Interviewer: The target is an S1 motif domain-containing protein, or possibly one domain of it, with this sequence: MTKANFVFLNADDKSIQMYFEVEKEIVEVKWGNPDYIADHLAQFGVKNADELSDKLTKLGAVEIYEFSRKTKEGKQISGWSVDKPFPEASKPEKGIIAGKIVEVVTNDFKVAVLVELKDKSVFTVVRGFSVYDPKNKKMYPMAHKRKALLAAFNIKDFSELKKGDDITFIRQQAGENYYYVPELG

The starting design is an 88-residue minibinder: SDLEEKLVDFMNEFAKFLENNGIDALAIRRVILKYLFTGDSEEFFKQFDKKYKEYKKELLKLNPKKIKDLEDLKKEFEKIKKMIRAAQ

Modelled complex:
């Protein structure tokens, strides 16, 4: 368990994402299953996301727990929790982008990988590891998302992705949105 | 992130359309990626409009029957532009 300073949260009708600072890094605790959100809120003694934000702000420092587990499909996942393990809401959908890297662009907030496909067209995969606080209009890097993405690429840094390398991405679904994850052979 | 994902999807769609019509899409990819990495929406809107006008001229020469498809892509961009402005 780790003491973490609450920074802010985002909420919609399907999820609440809470952001904490741990040793100068921003981490996310996400309640992403609508079936459990009311139970989570009740456990904190609040009725909604606004009251949750107020309560977390007054607490300041909150105990959070790093976890690592395998899904029933055998995939290793990790993250942070304030209480109970967060149920996984995404379902994979088949879709393959395979080709050769032509360019990689990255900063503290995201990475873009440009892939030349078999038909010579270029497809761009963008993955983010940051969050925007609309109240303060500030972007925060999220080290645990960056670390998880590097692990998914099986690399220590994005500079290891070289022009000419073969790469494959699989499209996955989270709610109504799709994103691309590298496929490890 | 919802806006970012829609913009990335738009970028890939628009670039594919240009490439299918014989137009190099590197410049517009870089315009959109620059916005994604910097957040400078005013520069993004300015550069997108500039490239769009250039692409429209080029497409009229290469394949004028695809102009409606290009205009439909511009309408998608205008929806994204509204989302960007609403988020500021």
């Amino acid at each position: 368990m780790t003491k973490a300073n609450f920074v802010f949260l985002n909420a919609d009708d399907k999820s609440i994402q809470m952001y904490f600072e741990v040793e100068k890094e921003i981490v996310e605790v996400k309640w992403g299953n609508p079936d459990y959100i009311a139970d989570h809120l009740a456990q904190f003694g609040v009725k909604n996301a606004d009251e949750l934000s107020d309560k977390l702000t007054k607490l300041g420092a909150v105990e959070i727990y790093e976890f690592s587990r395998k899904t029933k499909e055998g995939k290793q996942i990790s993250g942070w929790s304030v209480d109970k393990p967060f149920p996984e809401a995404s379902k994979p959908e088949k879709g393959i982008i395979a080709g050769k890297i032509v360019e990689v662009v990255t900063n503290d907030f995201k990475v873009a990988v440009l892939v030349e496909l078999k038909d010579k067209s270029v497809f761009t995969v963008v993955r983010g590891f940051s969050v925007y606080d609309p109240k303060n209009k500030k972007m925060y890097p999220m080290a645990h998302k960056r670390k998880a993405l590097l692990a998914a690429f099986n690399i220590k840094d994005f500079s290891e992705l070289k022009k000419g390398d073969d790469i494959t991405f699989i499209r996955q679904q989270a709610g109504e949105n799709y994103y691309y994850v590298p496929e490890l052979g | 992130s919802d806006l970012e994902e829609k913009l990335v999807d738009f970028m890939n769609e628009f670039a594919k359309f240009l490439e299918n019509n014989g137009i190099d899409a590197l410049a517009i990819r870089r315009v959109i990626l620059k916005y994604l990495f910097t957040g400078d929406s005013e520069e993004f809107f300015k550069q997108f409009d500039k490239k769009y006008k250039e692409y429209k001229k080029e497409l009229l020469k290469l394949n004028p029957k695809k102009i409606k498809d290009l205009e439909d892509l511009k309408k998608e961009f205008e929806k994204i532009k509204k989302m960007i402005r609403a988020a500021q």

Where do the two meet?

Designer: Mostly along the target's strands. On the binder's first helix, E4 and K16 form salt bridges with target K110 and D119, while V8, M11 and N12 cover target F123, T124 and V126. The second helix runs from target V122 to a patch around V105, and its R30 pairs with target E103. All structures and binding effects here are computed estimates, untested by experiment. Each round is compared with the reference, the best design so far.

Interviewer: What does the swap E5Q do?

Designer: Binder E5, on the first helix, rests against target N177. With glutamine, computed binding goes up, and this becomes the reference. The pose shifts, and Q5 only grazes target V126 and Y178. Removing the charge may help the helix settle, but such light contacts don't explain the gain.

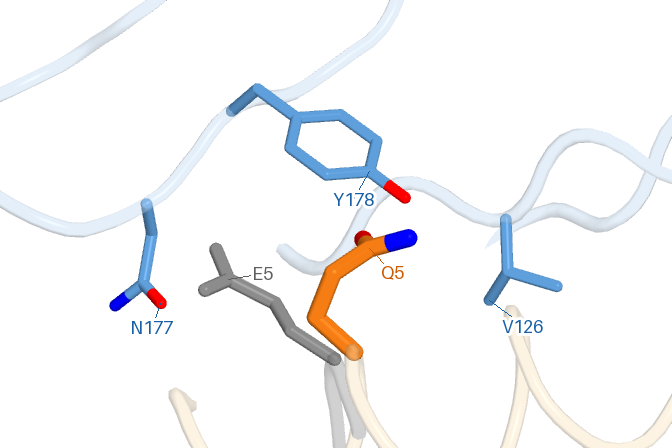
E5Q, with the old side chain in gray, the new one in orange, and target V126, N177 and Y178 in blue. Here and below, any dashes link polar atoms that lie close in one sampled model; the text follows the consensus of the predictions, so the two can differ.

Interviewer: And D9N, a turn along that helix?

Designer: Binder D9 has no lasting contact with the target. The swap ranks better and is kept. N9 hydrogen-bonds to target N177 and the backbone of Y178, and lies against Y178, while the backbone of binder D2 gains a bond to N177. The likely reason is that an amide can donate hydrogen bonds, which a charged aspartate cannot.

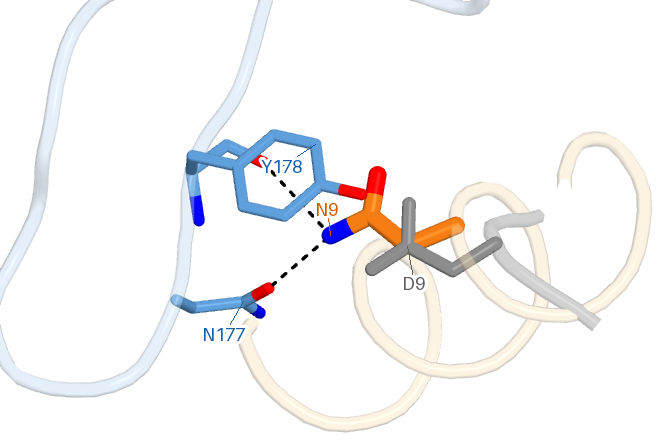
D9N beside target N177 and Y178.

Interviewer: What about F37M, on the second helix?

Designer: Binder F37 lies across target V105, T106, N107, K110, V111 and A112. Methionine is computed to be unfavorable, so the reference stands. M37 touches V105, K110 and A112 and makes a backbone hydrogen bond to N107, but binder N9 loses its bond to target Y178. The flexible chain seems to cover this patch less fully than the ring.

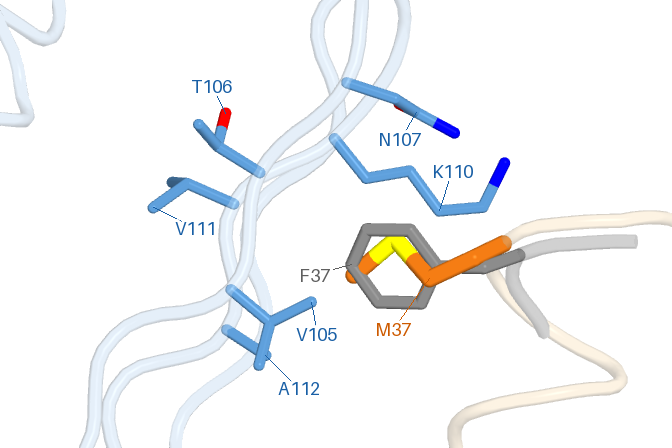
F37M among target V105, T106, N107, K110, V111 and A112.

Interviewer: How do N12V and E19Y fare together?

Designer: On the first helix, N12 sits against target F123 and T124 and hydrogen-bonds to the T124 backbone, while E19 touches target S121. The pair ranks far worse and is dropped. No reliable pose emerges. Valine's side chain cannot make that hydrogen bond, a plausible cause, but this round doesn't separate the swaps.

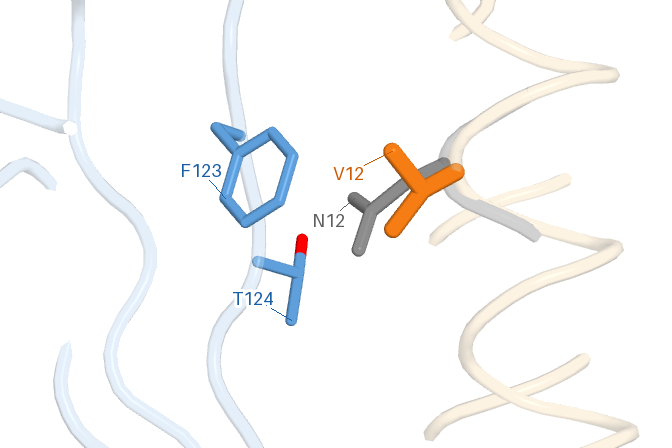
N12V near target F123 and T124, with the variant laid onto the earlier design's pose.

Interviewer: What happens with L33Q?

Designer: In the reference, L33 on the binder's second helix leans on target L114. Computed binding goes down sharply, so leucine stays. The variant cannot be placed with confidence. I infer that a polar amide is a poor partner for the target's leucine, since burying it costs its bonds to water.

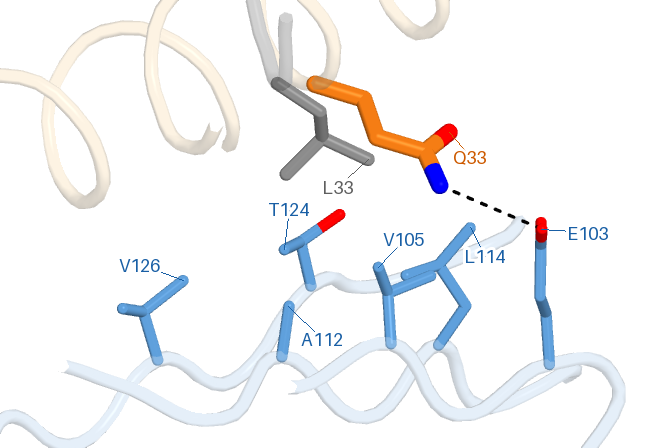
L33Q with target E103, V105, A112, L114, T124 and V126.

Interviewer: And N12L by itself?

Designer: It replaces the binder asparagine that touches target F123 and bonds to the T124 backbone. The variant is expected to be a much weaker binder and is set aside. Its pose is uncertain. Leucine is close to asparagine in size but has no polar group, which points to the amide's hydrogen bond as the important feature.

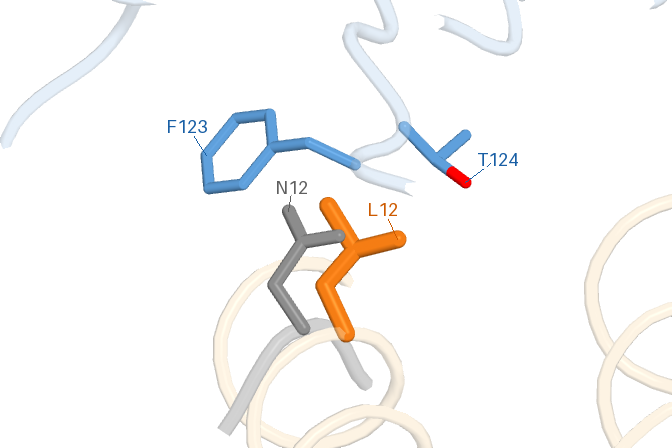
N12L overlaid on the earlier design's pose, beside target F123 and T124.

Interviewer: Suppose N12S comes with K16R?

Designer: Binder N12 has that bond to target T124, and K16, a turn away, forms a salt bridge with target D119 and a hydrogen bond to S121. The combination is far inferior by the score, and neither swap is kept. There is no dependable pose to inspect. Serine may be too short to reach the target's backbone, though arginine could share the blame.

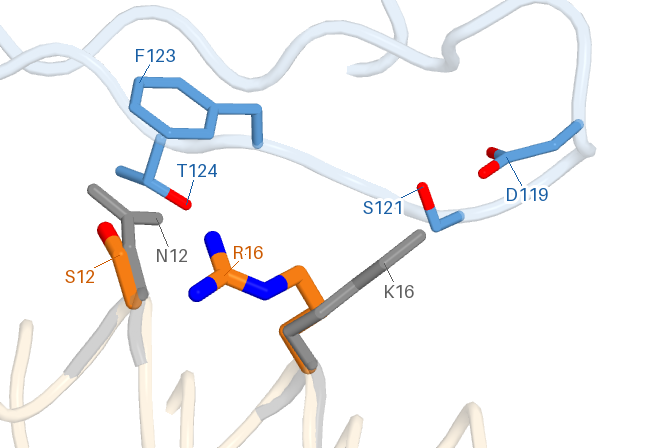
N12S and K16R laid onto the earlier design's pose, with target D119, S121, F123 and T124.

Interviewer: What does L33Y give?

Designer: It puts an aromatic ring where the binder's leucine meets target L114. This is computed to be strongly unfavorable, leaving the reference unchanged. The prediction settles on no clear arrangement. Taken with glutamine, it suggests that this spot prefers a nonpolar side chain of moderate size.

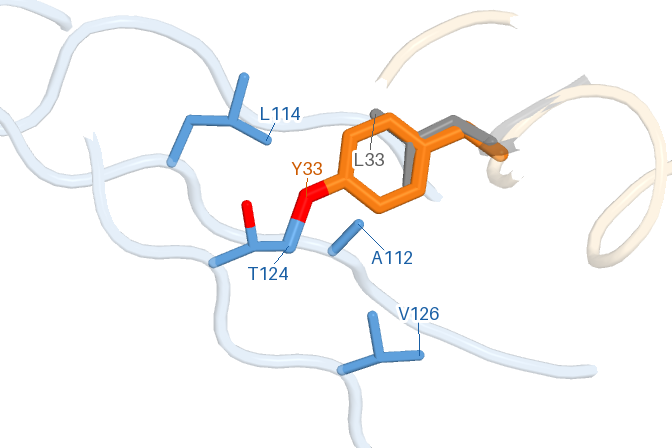
L33Y with target A112, L114, T124 and V126.

Interviewer: And F37Y?

Designer: That adds a hydroxyl to the binder ring covering the target patch from V105 to A112. Computed binding goes down steeply, and the swap is discarded. Without a trustworthy pose I can only infer the cause: the hydroxyl may lack room, or be buried without a partner.

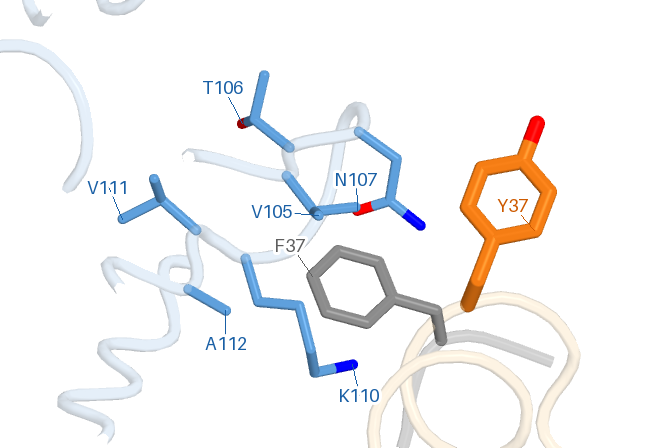
F37Y placed on the earlier design's pose, among target V105, T106, N107, K110, V111 and A112.

Interviewer: How does E19H turn out?

Designer: Binder E19 rests against target S121. The histidine variant is expected to be a much stronger binder and becomes the reference. H19 hydrogen-bonds to the backbone of target D119 and lies against K120 and S121. Its ring probably suits this loop edge by offering both a flat surface and a donor, and removing a negative charge near D119 may also help.

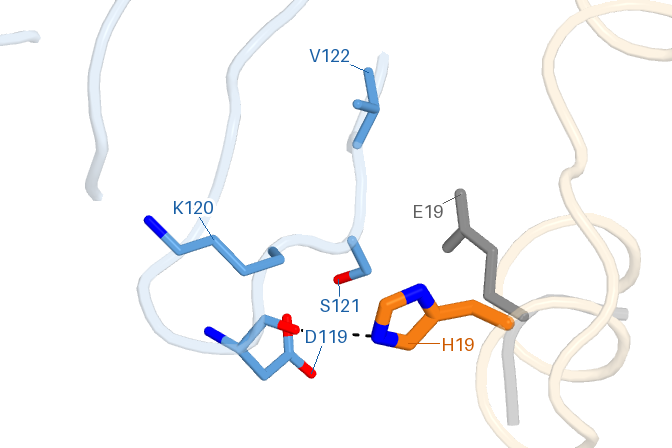
E19H beside target D119, K120, S121 and V122.

Interviewer: What about R29Q together with F37M?

Designer: Both are on the second helix, where R29 touches target L114 and V122, and F37 covers the patch around target V105. The pair is superior by the score, and both are carried forward. Q29 keeps the arginine's contacts and adds hydrogen bonds to target T124 and the V122 backbone. M37 lies along target V105, T106, N107 and K110, with a backbone bond to N107. Binder V8 and I32 now reach target T124 as M11 leaves it, and binder L33 reaches target E103.

Since F37M alone ranks worse in an earlier round, the glutamine's bonds are a tempting explanation. But the reference has changed and R29Q never appears alone, so the credit belongs to the pair.

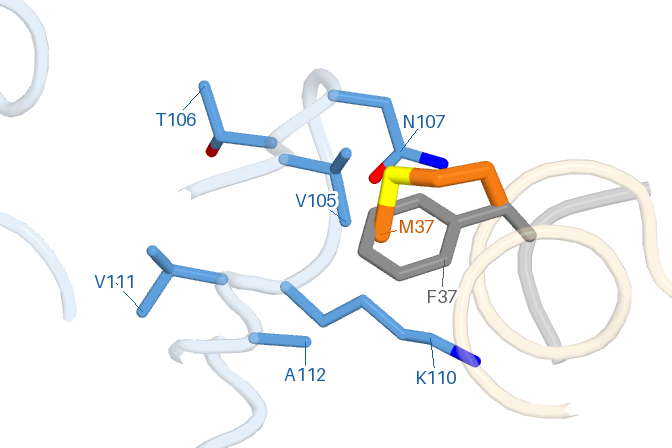
F37M with target V105, T106, N107, K110, V111 and A112.

Interviewer: What does D2L do?

Designer: Binder D2, at the start of the first helix, bonds to target N177 through its backbone. Computed binding is about unchanged, and the reference keeps D2. L2 makes the same bond, although binder I32 loses touch with target T124. A main-chain contact presumably depends little on the side chain.

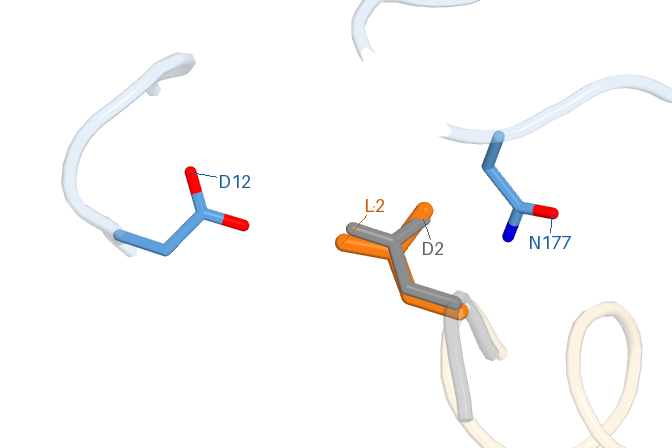
D2L with target D12 and N177.

Interviewer: And L33Y combined with M37V?

Designer: Binder L33 now touches target E103, V105 and L114, while M37 spans V105, T106, N107 and K110. The variant ranks far worse and is dropped. Y33 contacts target V105, A112, L114 and T124 and hydrogen-bonds to the backbone of V113 and L114. V37 reaches only V105, and binder I32 leaves T124. The new bonds apparently don't make up for a bulky ring and a poorly covered patch. L33Y is already unfavorable alone in the predictions, so valine's share is unclear.

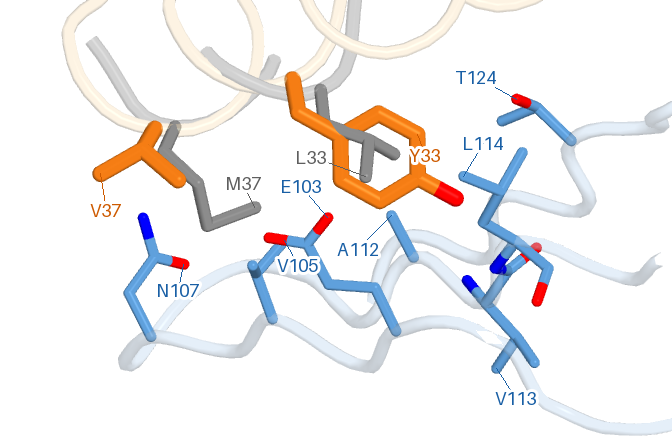
L33Y and M37V with target E103, V105, N107, A112, V113, L114 and T124.

Interviewer: How about D2S?

Designer: The binder's aspartate again offers just its backbone bond to target N177. Serine ranks about the same, so the reference holds. S2 preserves that bond, as leucine does, which supports the idea that this side chain matters little.

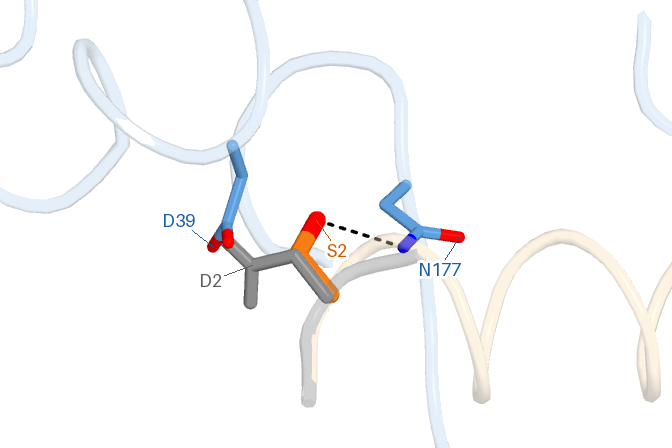
D2S with target D39 and N177, the old binder laid onto the new pose.

Interviewer: What happens with N12T?

Designer: Binder N12 touches target F123 and bonds to the T124 backbone. Threonine is computed to be highly unfavorable and isn't kept. T12 still meets F123, but the hydrogen bond is gone. Binder N9 also loses its bond to target N177, and H19 and I32 lose contact with target D119 and T124, respectively. Asparagine's reach and polarity together seem to hold the binder in register, which fits the valine, leucine and serine variants too.

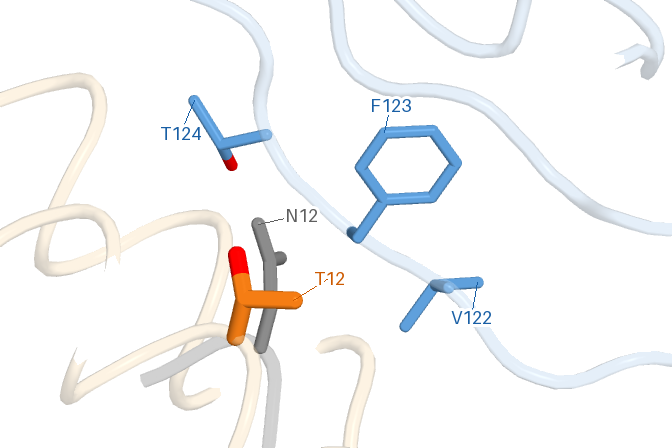
N12T beside target V122, F123 and T124.

Interviewer: Which design ranks best overall?

Designer: The one carrying E5Q, D9N, E19H, R29Q and F37M: SDLEQKLVNFMNEFAKFLHNNGIDALAIQRVILKYLMTGDSEEFFKQFDKKYKEYKKELLKLNPKKIKDLEDLKKEFEKIKKMIRAAQ

It ranks far better than the start, and its interface is predicted with confidence.

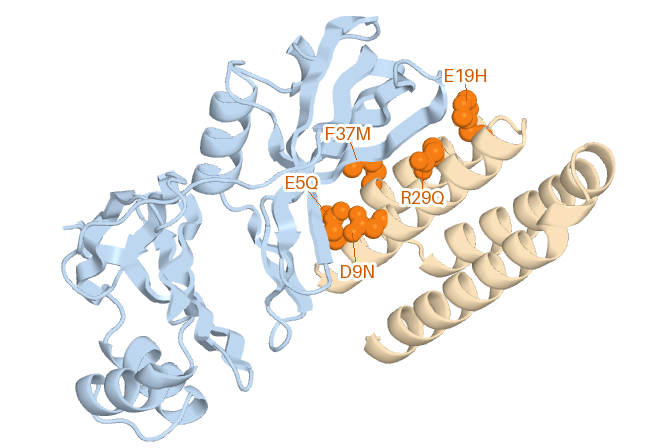
The whole final complex, with the target in pale blue, the binder in pale orange, and side chains that differ from the start as orange spheres.

Interviewer: So what does this target want from a binder?

Designer: The predictions favor neutral polar side chains that hydrogen-bond to its exposed backbone. On the first helix, that means N12 for target T124, H19 for D119 and N9 for Y178. Glutamine is preferred to glutamate at binder position 5, while position 2 tolerates aspartate, leucine or serine.

On the second helix, they favor leucine at 33 against target L114, and a large nonpolar side chain at 37 over target V105. That can be phenylalanine, or methionine when paired with Q29, which bonds to the target's V122 backbone. Binder E4 and R30 keep their salt bridges to target K110 and E103, though no round tests their worth.

The predictions argue against replacing N12, even with a small polar residue, against glutamine or tyrosine at 33, and against tyrosine, and possibly valine, at 37.